Nanobody mutations against the UPF0235 protein Dalk_4809

The starting design is a nanobody (VHH) of 117 residues, modelled mainly against the C-terminal end of its target, the UPF0235 protein Dalk_4809 from Desulfobacterales. All structures and binding changes described here are computational predictions, not measurements.

Target sequence: MMPGLVAEKDGGLVFPIKVLPRSSVNAVVGLQDGALKIKLKAPPVGGAANKMCIQFLAKTLKLPKSSIKILSGETGRSKQIMVRPREEGSKKELARLRKIIEELAV

Starting nanobody: EVQLVESGGGLVQTGGSLRLSCTASGSISRFGSMGWYRQVPGTQYELVAGITLDGNTMYEDSVKGRFTISRDNAKNTLYLQMNSLKPEDTGMYYCAGREVDTGERSWGQGTQVTVSS

Residues are numbered sequentially along each chain, with no antibody numbering scheme. The target chain ends in a helix running through A105, followed by V106. The nanobody hydrogen bonds to the backbone there through S33 in CDR1, Y37 in the framework, and R98 and R105 in CDR3, while its framework L47 rests against target E103 and V106. In CDR2, T52 lies on target strand residue L31, N56 on target M2, and M58 on target M2 and A105.

Each variant is built on and compared with the parent, the best design up to that point. Mutations are always in the nanobody.

R98→V replaces the CDR3 arginine that hydrogen bonds to the backbone of target L104 and lies against V106. The mutation is predicted to weaken binding, and the variant has no reliable placement on the target. The end of a helix exposes carbonyl oxygens that suit a long, positively charged hydrogen bond donor, so valine probably fails to replace an anchoring contact.

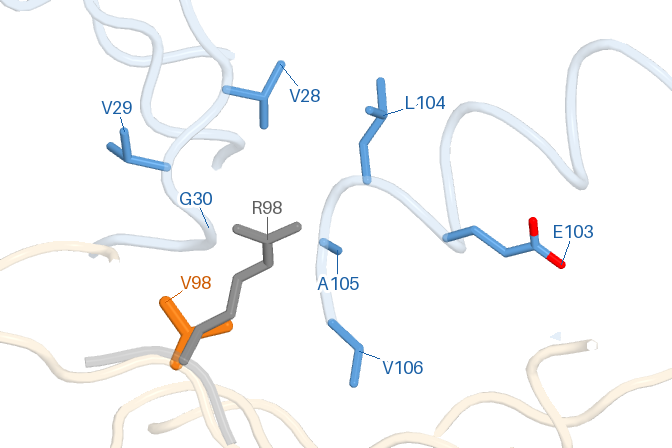
R98→V near target E103, L104, A105 and V106, with the old side chain in gray, the new one in orange and target residues in blue. Throughout, dashed lines are the polar contacts of just the one model drawn; the text follows the consensus of the predictions, so the two can differ.

G50→Y adds a ring at a CDR2 position that only grazes target V106. The model says the interface stays about as strong, and the parent is kept. The tyrosine contacts target L31, A105 and V106, and nanobody R105 also settles against V106. There is evidently room for a large side chain, though the added contacts bring no clear gain.

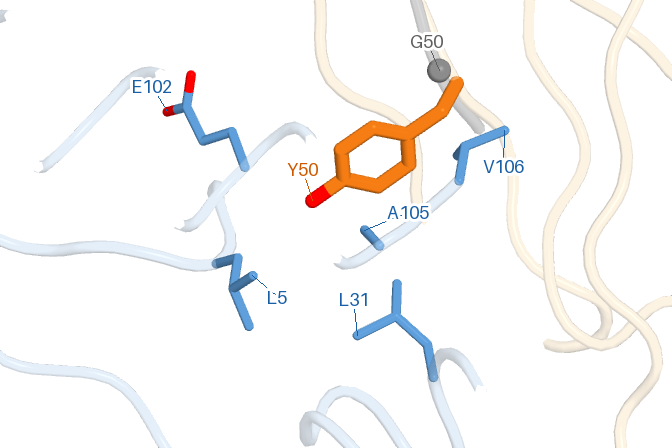
G50→Y with target L5, L31, E102, A105 and V106.

S33→D changes the CDR1 serine that hydrogen bonds to the backbone of target A105. In short, the prediction is worse binding, with no convincing model of the complex. A serine hydroxyl can donate to a carbonyl, whereas aspartate normally cannot, and its negative charge is probably unwelcome at this end of a helix.

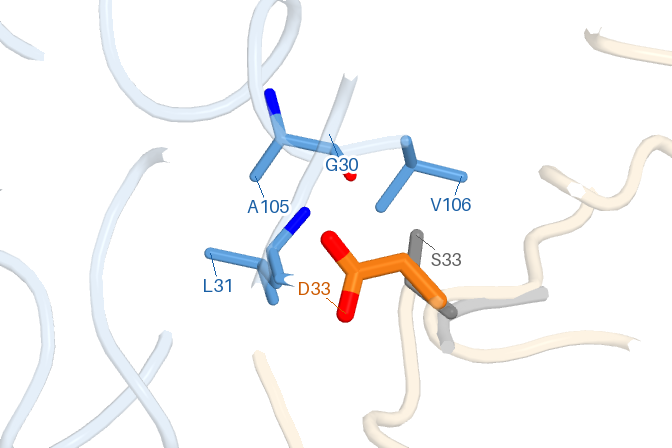
S33→D with target G30, L31, A105 and V106.

Y59→F and G103→S alter two peripheral residues: Y59 in CDR2 brushes target M1 and M2, and G103 in CDR3 brushes target V29. The variant's predicted affinity is lower than the parent's, and its position on the target is uncertain. Such faint contacts do not explain the loss. CDR3 may need the flexibility of glycine, but neither mutation is tested alone.

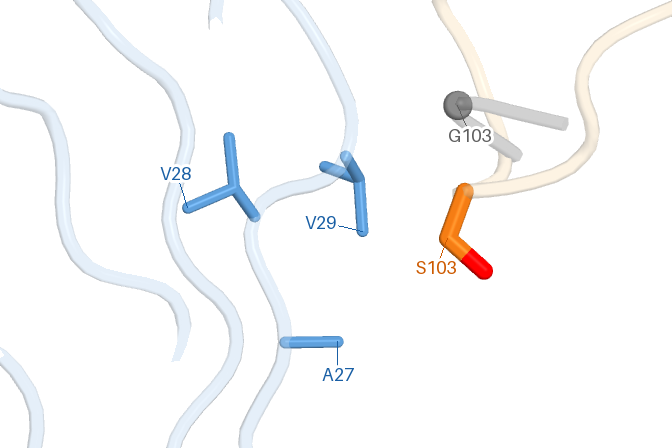
G103→S beside target A27, V28 and V29.

R98→N and G103→E change the arginine bonded to the backbone of target L104 and the glycine near target V29. With both mutations, the complex is expected to form less readily, and the model finds no dependable arrangement. Asparagine can donate hydrogen bonds but lacks arginine's reach and charge. That would fit the R98→V result, although the glutamate may contribute too.

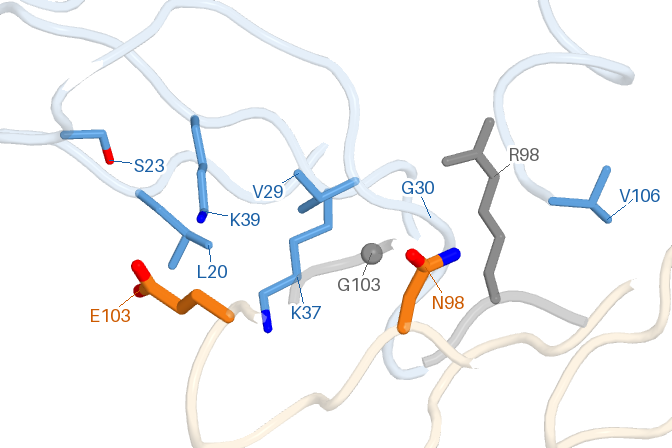
R98→N and G103→E with target residues including V29, G30, K37, K39 and V106.

T52→S trims a methyl group from the CDR2 residue lying on target L31, and D101→Q neutralizes a CDR3 residue with no consistent target contact. After these mutations, the nanobody is predicted to hold on far more tightly, and the variant becomes the parent. S52 stays on L31, while the backbones of Q101 and neighboring V100 hydrogen bond to target K39. Nanobody D54 gains a bond to the backbone of target D33, and R105 now rests on target V106. The new bonds use backbone atoms, so the benefit may come from how the loops sit, and it cannot be assigned to either mutation.

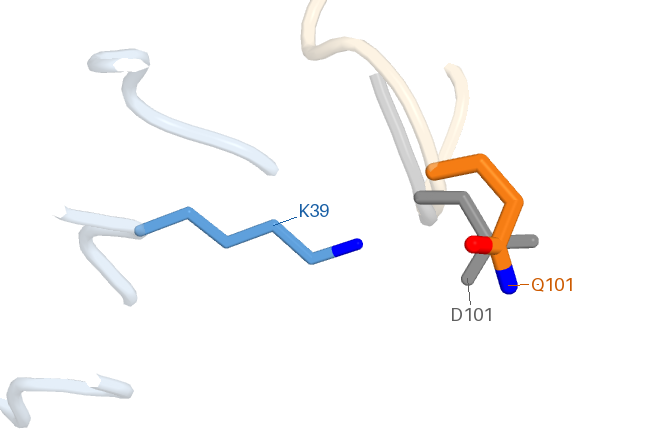
D101→Q with target K39.

G32→P in CDR1 and E99→I in CDR3 replace residues that skim the target strand, G32 along V29 to L31 and E99 at V29. The pair weakens predicted binding and is dropped. Both new residues remain marginal, while nanobody M58 loses target L31 and picks up E102. Proline may constrain CDR1, or isoleucine may disturb CDR3, but the contacts give no clear cause.

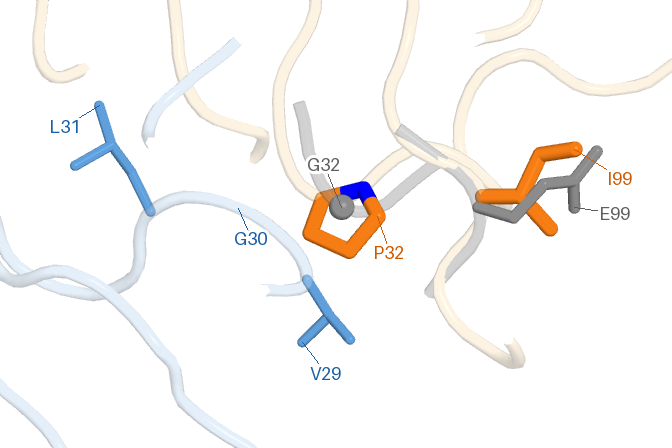
G32→P and E99→I along target V29, G30 and L31.

R105→G removes the CDR3 side chain that hydrogen bonds to the backbone of target E103 and V106 and lies against V106. According to the model, the interface is much weaker, and no trustworthy binding mode remains. This single mutation points to R105 as an anchor, probably because glycine supplies none of its side-chain bonds, positive charge or packing.

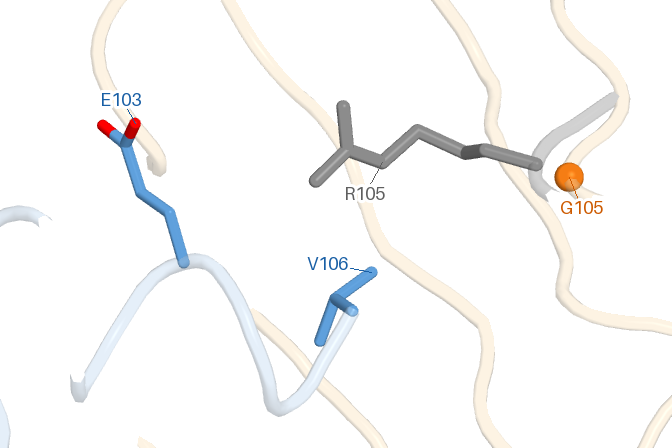
R105→G with target E103 and V106.

M58→Y swaps the CDR2 methionine, which in this parent touches target M2, L31 and A105, for an aromatic residue. The forecast is poorer binding, so methionine stays. Tyrosine keeps only M2, and new hydrogen bonds from nanobody S33 and the L53 backbone to the backbone of target L31 do not compensate. A flexible chain seems to follow this uneven hydrophobic surface better than a rigid ring.

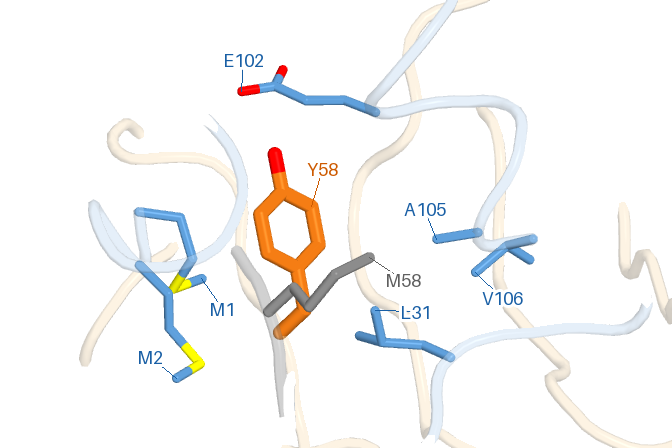
M58→Y with target M1, M2, L31, E102, A105 and V106.

N56→H changes a CDR2 residue now at the fringe of target D33 and G34, and T102→V changes a CDR3 residue loosely near target V25, A27 and V29. The variant's computed affinity is about the same as the parent's, and neither mutation is kept. H56 lies against D33 and G34, V102 against V25, and nanobody R98 adds contacts with target V28 and V29. Extra packing along this edge appears to be worth little.

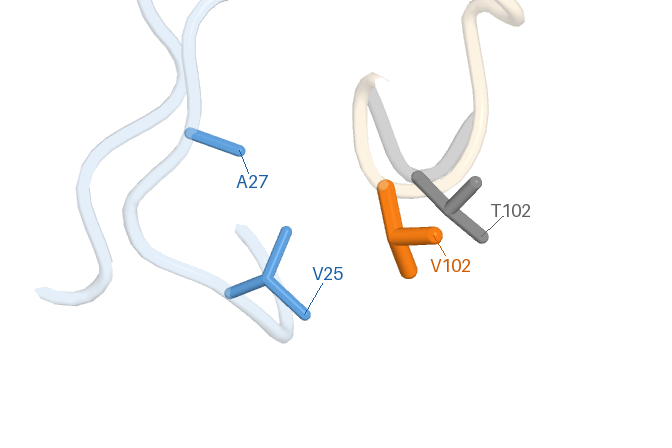
T102→V with target V25 and A27.

R98→L replaces an arginine that now bonds to the backbone of target E103 and L104 and lies on L104 and V106. Alongside it, Q101→D restores the original aspartate where the nanobody backbone bonds to target K39. The modelled complex forms far less readily, and the nanobody sits differently. L98 contacts target V28 and L104 without the hydrogen bonds, while D101 bonds to target N26 and forms a salt bridge with K41. Losing the helix anchor and the K39 bond together plausibly outweighs these new contacts.

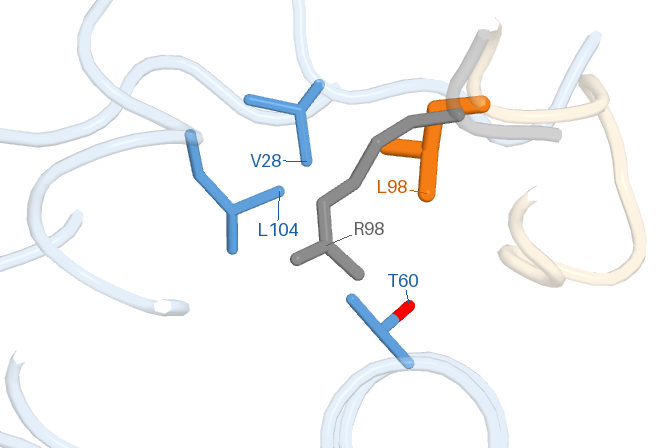
R98→L with target V28, T60 and L104.

G35→F enlarges a CDR1 residue just within reach of target V106. D54→N neutralizes the CDR2 aspartate that bonds to the backbone of target D33 despite lying near that residue's negative charge. The nanobody is then predicted to hold on much more loosely, with no well-defined placement. The ring may crowd the target's chain end, which would mask any benefit from removing the charge repulsion.

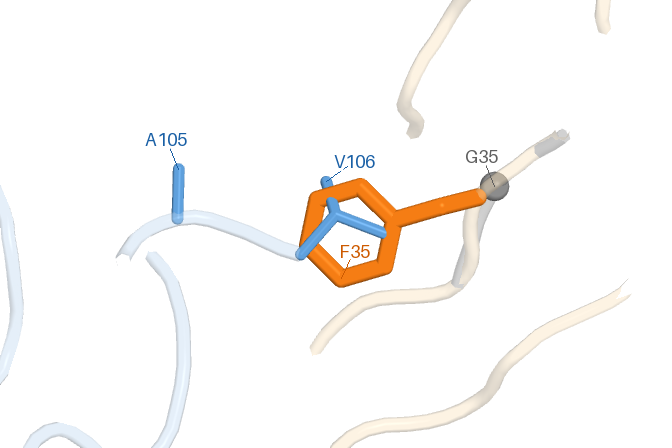
G35→F with target A105 and V106.

D54→S shortens the same aspartate at target D33, and V100→I enlarges the CDR3 residue whose backbone bonds to target K39. Together they greatly weaken predicted binding. S54 and I100 lose those bonds and make only glancing contact, and nanobody R98 loses its bond to the backbone of target E103. The D54 bond may be worth more than the repulsion costs, or isoleucine may displace CDR3.

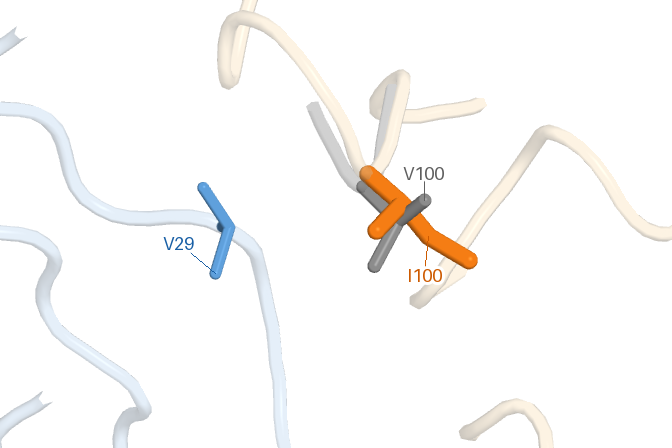
V100→I beside target V29.

G50→M returns to the CDR2 glycine that grazes target V106. The model finds a stronger interface, and this variant becomes the parent. Methionine touches target L31, A105 and V106, as tyrosine did, and also reaches M2. Nanobody Q44, M58 and D61 gain contacts with target K99, L5 and P3 respectively, while L47 loses its packing on V106, M58 on M2 and R98 on L104. A flexible hydrophobic chain probably fills this space better than a ring, though tyrosine was tested on an earlier parent.

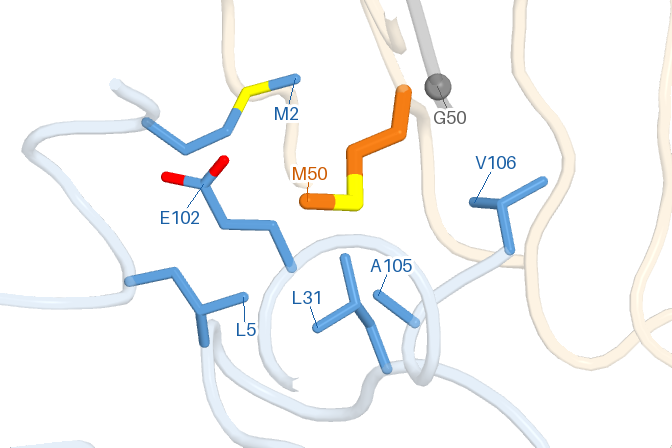
G50→M among target M2, L5, L31, E102, A105 and V106.

E99→Y changes the CDR3 glutamate near target V29, and R105→T shortens the arginine bonded to the backbone of target E103 and V106. The predicted result is far worse binding, without a credible structure for the complex. Threonine is probably too short to make the arginine's bonds, in line with R105→G, although the tyrosine's share is unknown.

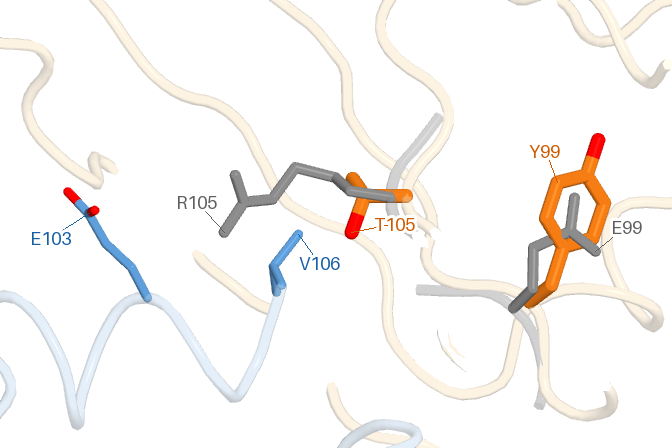
R105→T and E99→Y with target E103 and V106.

Y59→K puts a positive charge at the CDR2 position that brushes target M1, M2 and P3. Affinity appears about the same in the model, and the parent is retained. Lysine is just as peripheral, and nanobody Q44 loses its contact with target K99. The ring at position 59 seems to add little to this parent's interface.

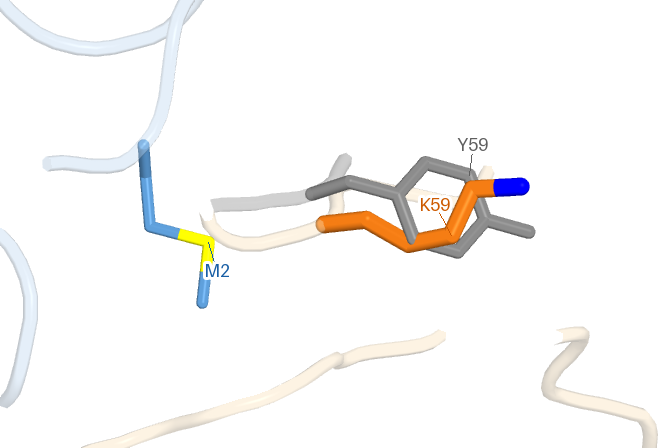
Y59→K near target M2.

N56→G removes a CDR2 side chain that skims target G34, and E99→D shortens the CDR3 acid near target V29. With these mutations, the nanobody is expected to grip more tightly than the parent, and both are kept. G56 has no consistent target contact and D99 remains marginal, but the side chain of nanobody Q101 now also hydrogen bonds to target K39. The effect is probably indirect, through loop shape, and neither mutation can be credited alone.

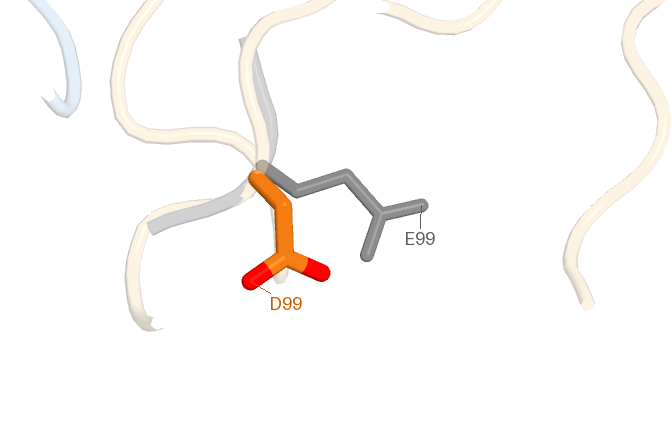
E99→D, with no target residue close enough to be drawn.

This last variant is the best overall, carrying G50→M, T52→S, N56→G, E99→D and D101→Q. It is predicted to bind far better than the starting design, and its interface is modelled with confidence.

Final nanobody: EVQLVESGGGLVQTGGSLRLSCTASGSISRFGSMGWYRQVPGTQYELVAMISLDGGTMYEDSVKGRFTISRDNAKNTLYLQMNSLKPEDTGMYYCAGRDVQTGERSWGQGTQVTVSS

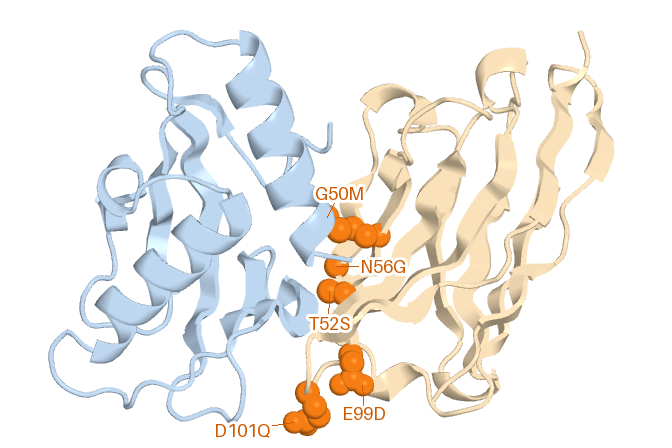
The final complex, with the target in pale blue, the nanobody in pale orange and side chains that differ from the start as orange spheres.

The predictions favor a binder that surrounds the backbone of target E103 to V106 with hydrogen bond donors. These are long, positive arginines at nanobody positions 98 and 105, a small neutral hydroxyl at 33, and Y37, which is never varied here. The hydrophobic surface formed by target M2, L5, L31, A105 and V106 is best met by flexible methionines at nanobody 50 and 58, with S52 resting on L31. The best design also bonds to target K39 through V100 and Q101 and to the backbone of target D33 through D54, and it carries G56 and D99. Evidence for these positions, and for S52, comes only from paired mutations.

The predictions argue against replacing either arginine with a shorter, uncharged residue, placing an acid at 33, or putting tyrosine at 58. Paired variants also suggest caution with proline at 32, bulk at 35, large hydrophobic residues at 99, and replacing G103. Added packing at the rim brings no clear predicted gain, so the bonds to the target's helix end and to K39 are the ones to preserve first.